Fitting a nanobody to an IclR family transcriptional regulator

How does a binder grip a surface made mostly of loops, where greasy side chains lie among charged groups and exposed backbone? This site on an IclR family transcriptional regulator from Hyphomicrobiales poses that problem: covering nonpolar atoms is favorable, but burying polar ones without a partner has a cost. All structures and outcomes here are computed predictions, not laboratory measurements.

Target sequence: MSSIKRAIQVLDLLARKGGLGVRAVAQQLALPVGSVHRLLIDLADEGVVERNAEGGWQLSYRLLAITDLQLDGVAFPRLARPFCESIAEKTRETVNVNVLSGEGCVCIDKVRGNEGMQLDWRIGSRGPLYCGGSAKAILAFLGEADQQRVLEQPMTTFTRYTITDPTELRAELARIRKRGYSIDNQEVVVGVFCVGVPIVDRLGRPVGAMSISGPAPKAPGAAIQPQVDLLNEAASTVSKRLGYGGQWPPQQAGERALATSTT

Starting nanobody: QVQLVESGGGVVQPGRSLRLSCAASGFTVSSAYMGWYRQAPGKQRELVASINSYSSNTYYADSVKGRFTISRDNSKNTMYLQMNSLKPEDTAVYYCAKLSFTQWKFFTLVWGQGTQVTVSS

Computed backbone of the complex, before any changes:
């Protein structure tokens, strides 16, 4: 195992359980104590971890500073935040902001509406483009070449509702483009329903999505229209602030937008 | 870190019952999305039952509805599958799975090693 991989494991552990001694870290990661101690010292020298008052190891705030600089380069999540807060208050459901990143989507902001539904979809969570409300909202408006690339990859069946047949998925994407919003009806988690809309840049290219997630409804359709209306108003407004001047919902993009990082 | 260990499989006659257990470590079953899958010889792995532990929503495949019950014991961090009125077509390796959300990989299913259930007439 590379030292980089081990360092990431240490960071992940300390994010979940701060204030650990070197032996506790080594024990939980099944690594030699001496190796873990050297990793922690090296990470501390770079300011990524630190010791608390009790002598335990924890993350420092350097990672927060790095992520803050990263977020400065992505304008729409900040523009979307006031809408997320308003929508969460009105609907009492969780609102997510996801960005297109590589060939997937990443949660960049999340506002909970109440204590009812909780998902382990959090800031930094990453998912494929073929399932999920935000993911499908992005995929539906990406250009044909980008959609083809996603459809050619292996697709995991998470539930009986997950769409993994490429022909069915293309039909779903076409429906999303026509109606202007996505539906994730238990495709990732049974009992979870999600509605998503795209966020586009000045050229109409999807850069992310906003979504509302909550308990799966028993009667789809009309029960979600107020949520759809709120999302479309927010997404069209945010997209206009990014310079988009076209119609809403947007047209499918013609340009390649996915990062094509292969070995 | 996340580990799922199935137990409770075996060989039984048709009409009998078995209870499968999935002992979990590295996460809390009370805040997880988990399921039981099965794979018969020469067939694809299929979802049998699932539970959204936070909302208590459950799902059952039509082939097992009314015969199988998924449940959890949060104090033991264990998920169960009670299998009643077993039929020969229930013969399969049964897998426990957890939906995992990790920051650097796409969300995926984490699998146990499986436990064999054989219903022989």
């Amino acid at each position: 195992m590379s030292s980089i991989k081990r360092a990431i494991q240490v960071l992940d552990l300390l994010a979940r359980k701060g204030g650990l001694g070197v032996r506790a870290v080594a024990q939980q990661l099944a690594l030699p104590v001496g190796s873990v101690h050297r990793l922690l010292i090296d990470l501390a020298d770079e300011g990524v971890v630190e010791r608390n008052a009790e002598g335990g190891w924890q993350l420092s705030y350097r990672l927060l500073a790095i992520t803050d600089l990263q977020l400065d380069g992505v304008a729409f999540p900040r523009l979307a935040r006031p809408f997320c807060e308003s929508i969460a208050e009105k609907t009492r459901e969780t609102v997510n902001v996801n960005v297109l990143s590589g060939e997937g989507c990443v949660c960049i902001d999340k506002v909970r509406g109440n204590e009812g539904m909780q998902l382990d979809w959090r800031i930094g969570s990453r998912g494929p483009l073929y399932c999920g409300g935000s993911a499908k909202a992005i995929l539906a408006f990406l250009g044909e070449a980008d959609q083809q690339r996603v459809l050619e990859q292996p697709m995991t069946t998470f539930t009986r509702y997950t769409i993994t047949d490429p022909t069915e998925l293309r039909a779903e994407l076409a429906r999303i483009r026509k109606r202007g919003y996505s539906i994730d009806n238990q495709e990732v988690v049974v009992g979870v329903f999600c509605v998503g809309v795209p966020i586009v840049d000045r050229l109409g290219r999807p850069v992310g999505a906003m979504s509302i997630s909550g308990p799966a409804p028993k009667a789809p359709g009309a029960a979600i229209q107020p949520q759809v209306d709120l999302l479309n108003e927010a997404a069209s407004t945010v997209s206009k602030r990014l310079g988009y001047g076209g119609q809403w919902p947007p047209q499918q993009a013609g340009e390649r937008a996915l990062a094509t990082s292969t070995t | 870190q996340v580990q799922l260990v199935e137990s409770g499989g075996g060989v039984v006659q048709p009409g009998r019952s078995l209870r499968l257990s999935c002992a979990a470590s590295g996460f809390t079953v009370s805040s997880a999305y988990m399921g039981w899958y099965r794979q018969a010889p020469g067939k694809q792995r299929e979802l049998v039952a699932s539970i959204n532990s936070y909302s208590s929503n459950t799902y059952y495949a039509d082939s097992v509805k009314g015969r199988f019950t998924i449940s959890r014991d949060n104090s033991k961090n264990t998920m169960y599958l009670q299998m009643n009125s077993l039929k020969p077509e229930d013969t399969a390796v049964y897998y426990c799975a957890k939906l995992s959300f990790t920051q650097w990989k796409f969300f995926t299913l984490v699998w146990g090693q499986g436990t064999q259930v054989t219903v022989s007439s």

Each variant is made from the current lead, initially this nanobody, and compared with it. Substitutions are always in the binder.

Q: In CDR3, F107 rests against target W121, G127, P128, C131, F158 and V188, and its backbone hydrogen-bonds to that of target R126. What does F107I do?

A: The variant comes out far behind in the prediction and is set aside. The nanobody can no longer be placed reliably. Isoleucine is still hydrophobic, so this pocket probably needs the size or flat face of a ring.

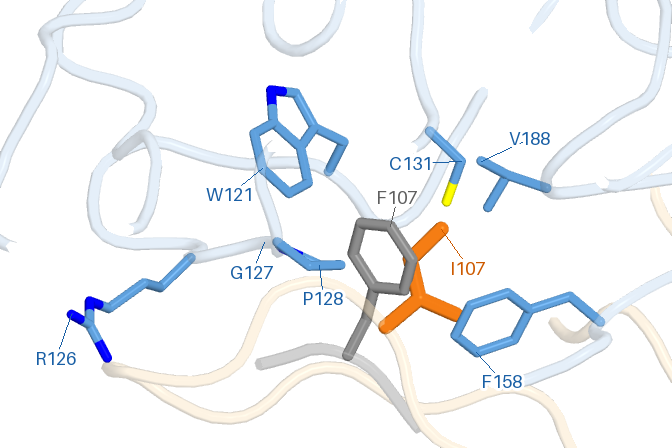
F107I laid onto the earlier pose near target W121, P128 and F158, with the old side chain gray, the new one orange and target residues blue. In every panel, a dashed line is a polar contact in that particular model; the text goes by what most predictions agree on, which may be fewer bonds.

Q: Y33 in CDR1 lies against target V189. How does Y33H fare?

A: It is predicted to bind about as well, and the current lead stays. Histidine keeps the V189 contact and hydrogen-bonds to target D120, while binder Y54 loses contact with target Q118. The gain and loss may cancel.

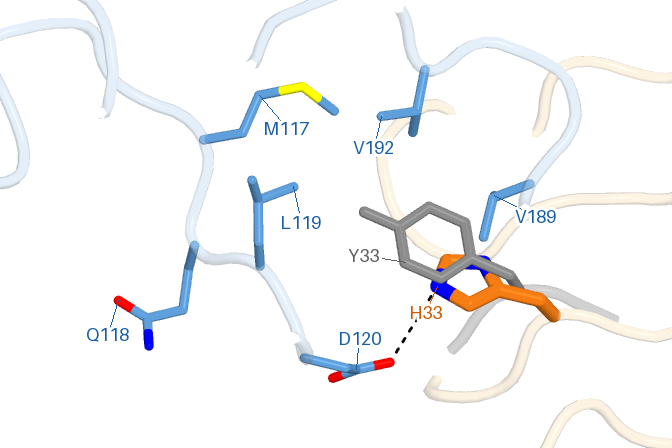
Y33H with target Q118, D120 and V189.

Q: What if F107T puts threonine in place of the ring nestled among target W121, P128 and F158?

A: Predicted binding is far worse, with no dependable pose, so F107 stays. A small polar side chain presumably leaves the pocket underfilled, and like isoleucine it lacks an aromatic face.

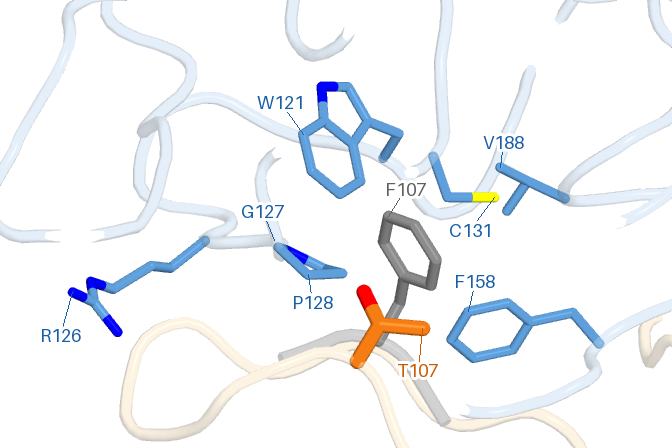
F107T among target W121, P128, C131, F158 and V188.

Q: Next door in CDR3, F106 covers target G104, R126, G127 and P128. What follows from F106Y, which adds a hydroxyl?

A: This variant comes out behind in the prediction and is dropped. Its placement is uncertain, so contacts cannot supply a reason. The hydroxyl may lack room or a hydrogen-bond partner where the ring approaches the target backbone.

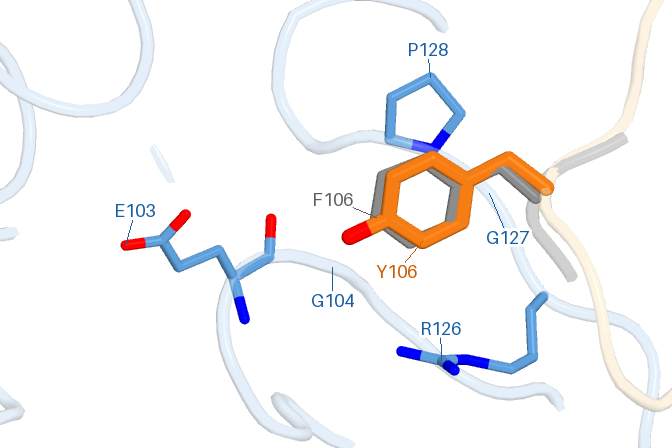
F106Y beside target E103, G104, R126 and P128.

Q: Y59 in CDR2 leans on target R160, while T102 in CDR3 only grazes target S125 and R126. What happens with Y59F and T102S together?

A: The pair is predicted to bind better and becomes the current lead. F59 meets target Y161 and V190, S102 makes a backbone-to-backbone hydrogen bond with target R126, and binder N57 gains a hydrogen bond to the backbone of target A216. Phenylalanine may suit its nonpolar neighbors, and unbranched serine may let the loop settle against the target strand, but neither substitution can be credited alone.

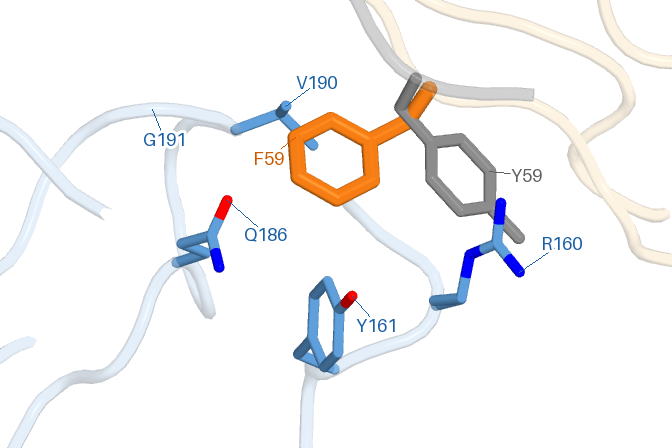
Y59F with target R160, Y161 and V190.

Q: N52 in CDR2 touches target V189 and hydrogen-bonds to the backbone of target V190. Where does N52L leave the design?

A: Ahead in the prediction, so it is carried forward. Leucine contacts target M117. Binder Y33 and S53 gain hydrogen bonds to the backbones of target V190 and Q118, respectively, and binder F59 reaches target G191. Some packing is lost: Y33 with target V190, Y54 with target L119 and N57 with target G191. The benefit plausibly comes from this wider resettling, in which Y33 takes over the backbone bond that asparagine made.

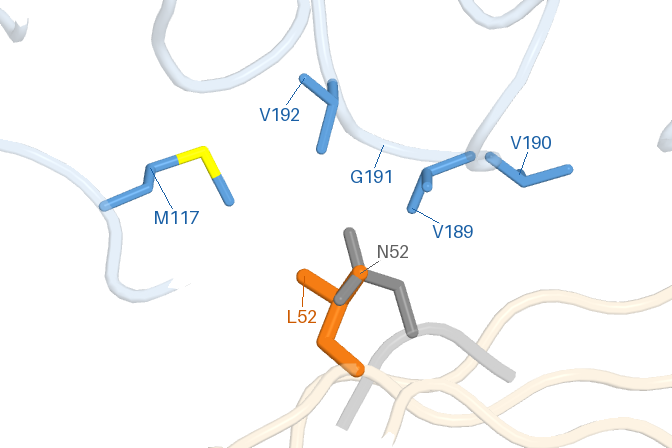
N52L near target M117, V189 and V190.

Q: In CDR3, S102 pairs with the backbone of target R126, and K105 brushes the same arginine. What is the effect of S102D with K105Q?

A: The variant is predicted to bind worse and is not kept. D102 has a backbone hydrogen bond with target R16 instead, and Q105 remains peripheral. Binder W104 gains a backbone hydrogen bond with R126, but S53 loses its bond to target Q118 and Q103 its contact with target G124. The loop probably shifts, though either substitution could be responsible.

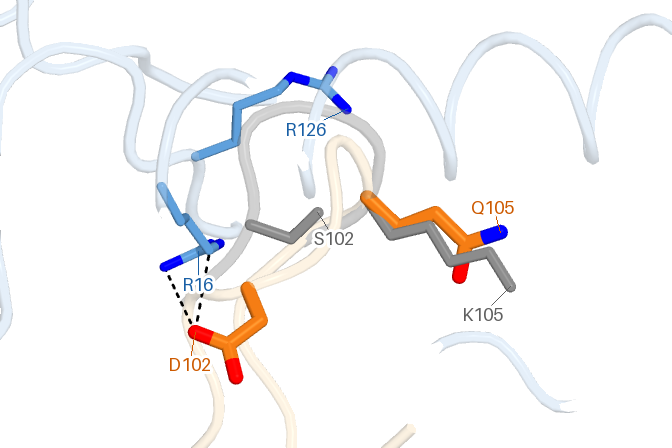
S102D and K105Q with target R16 and R126, the old binder laid onto the new pose.

Q: K105 makes only glancing contact with target R126. Does reversing its charge with K105D matter?

A: The prediction is essentially level, and the current lead keeps lysine. Aspartate also hardly reaches the arginine, which suggests that this position is too peripheral for opposite charges to pay off.

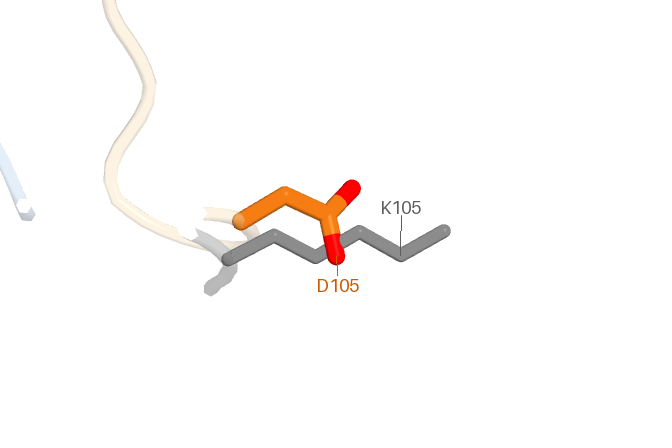
K105D, with no target residue close enough to be drawn.

Q: Binder Y33 now both touches target V189 and hydrogen-bonds to the backbone of target V190. How does Y33L compare?

A: It falls far behind in the prediction, so tyrosine stays. Leucine still touches V189 but cannot make the hydrogen bond, and a new salt bridge from binder D62 to target R160 does not compensate. Since histidine is tolerated in the starting design, this position seems to favor a ring that can hydrogen-bond.

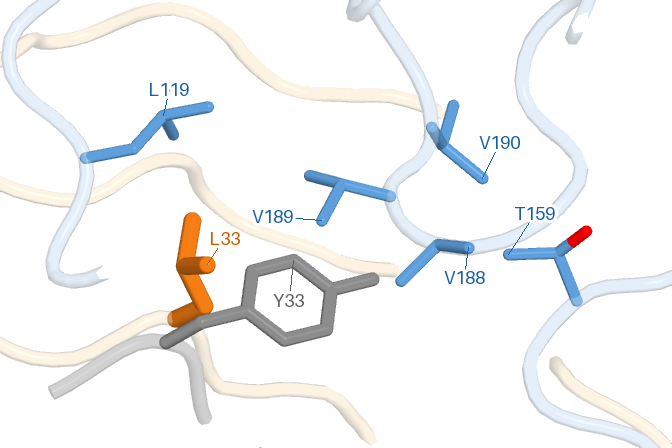
Y33L with target L119, V189 and V190.

Q: L109 in CDR3 sits against target F158. What comes of L109E?

A: The variant is predicted to bind far worse and is discarded, with no reliable pose. Target F158 also contacts binder L99 and F107 in the current lead, so glutamate likely brings a charge into a hydrophobic cluster, where shedding water is costly.

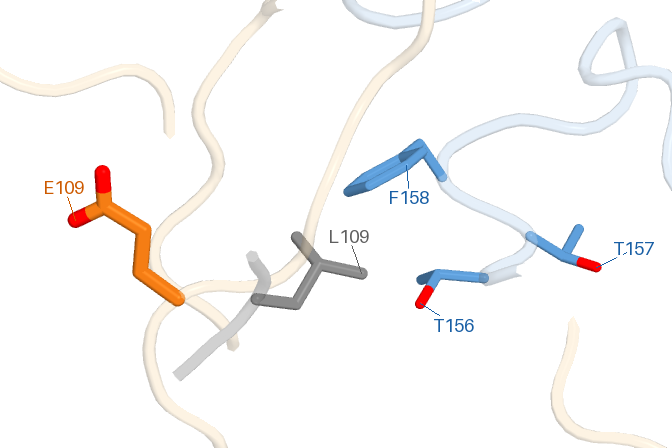
L109E laid onto the earlier pose beside target T156, T157 and F158.

Q: W104 in CDR3 contacts target I8. What happens when W104T makes it much smaller?

A: It comes out ahead in the prediction and becomes the current lead. Threonine merely skims target R126, so the contacts do not explain the gain. Perhaps the loop seats more easily without the bulky indole.

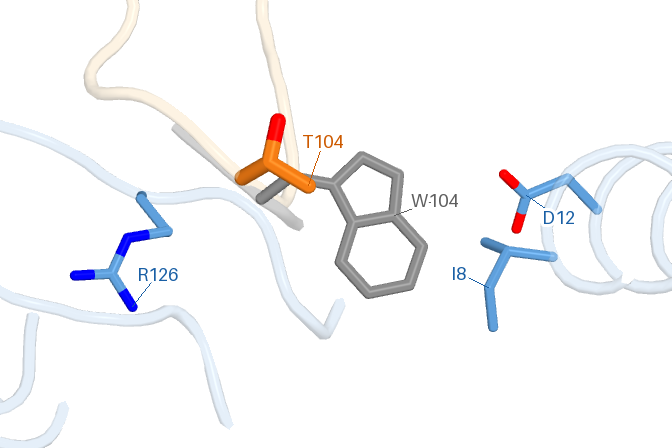
W104T with target I8, D12 and R126.

Q: Y54 in CDR2 rests on target Q118. How does the design respond to Y54G?

A: Predicted binding is worse, and Y54 is retained. Glycine makes no lasting contact with the target. The lost packing is a likely cause, and extra loop flexibility may add to it.

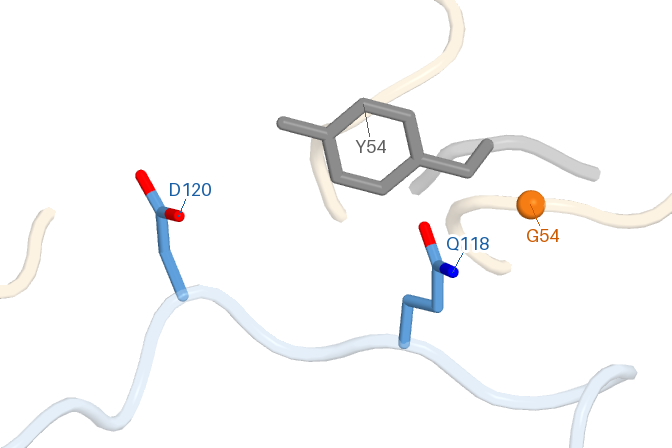
Y54G near target Q118 and D120.

Q: Q103 in CDR3 lies over target G124. What does Q103R bring?

A: The two designs finish about even in the prediction, leaving the current lead unchanged. Arginine keeps the G124 contact and adds a hydrogen bond to the backbone of target I123. That bond may only repay the cost of ordering a long, well-hydrated side chain.

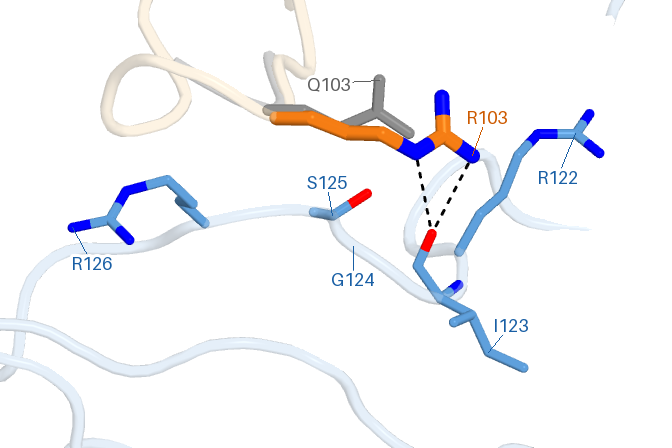
Q103R along target R122, I123 and G124.

Q: In the current lead's CDR2, L52 now only lightly touches target V189, V190 and V192, while S53 hydrogen-bonds to the backbone of target Q118. What do L52V and S53K do together?

A: They are predicted to bind far worse, and neither is kept. V52 grazes V190, and K53 gives up the backbone bond for packing and a salt bridge with target D120. Binder Y33 loses its bond to V190, and F59 its contact with target G191. Disruption of this network probably outweighs the salt bridge, although the two substitutions cannot be separated.

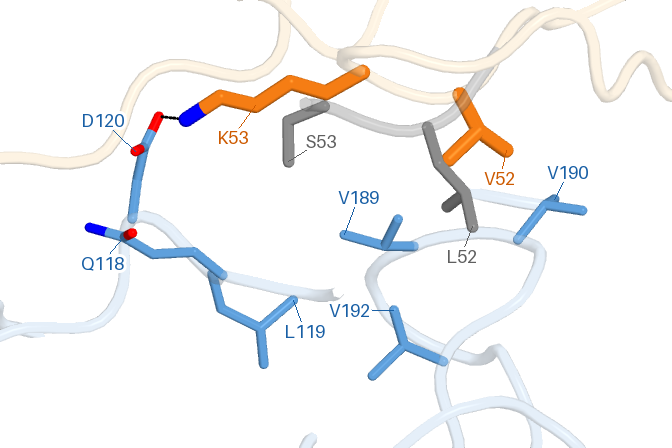
L52V and S53K with target Q118, D120, V189 and V190.

The best design overall carries N52L, Y59F, T102S and W104T. It is predicted to bind far better than the start, with a confidently modelled interface.

Final sequence: QVQLVESGGGVVQPGRSLRLSCAASGFTVSSAYMGWYRQAPGKQRELVASILSYSSNTFYADSVKGRFTISRDNSKNTMYLQMNSLKPEDTAVYYCAKLSFSQTKFFTLVWGQGTQVTVSS

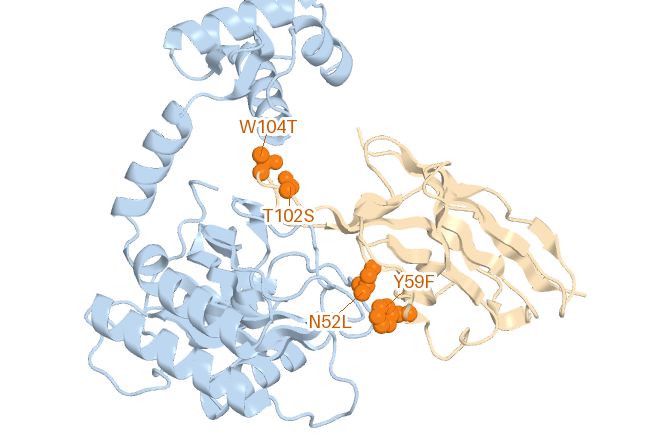
The whole final complex, with the target pale blue, the binder pale orange and side chains that differ from the start as orange spheres.

For this target, the predictions favor a hydrophobic CDR3 core: phenylalanine at 107 in the pocket lined by target W121, P128 and F158, phenylalanine at 106 beside it, and leucine at 109 against target F158. Binder L99 and F101 extend this packing, and framework Y37 bonds to the backbone of target F158, though these three are not varied.

Around that core, they favor hydrogen bonds to the target backbone, from tyrosine at 33 to V190, serine at 53 to Q118 and the main chain of serine 102 to R126. A ring at 54 covers target Q118, and the preferred combination has leucine at 52, phenylalanine at 59 and the compact threonine at 104. They disfavor shrinking 107, adding a hydroxyl at 106, charging 109 and removing the rings at 33 or 54. New salt bridges bring no predicted gain where they come at the expense of those backbone bonds.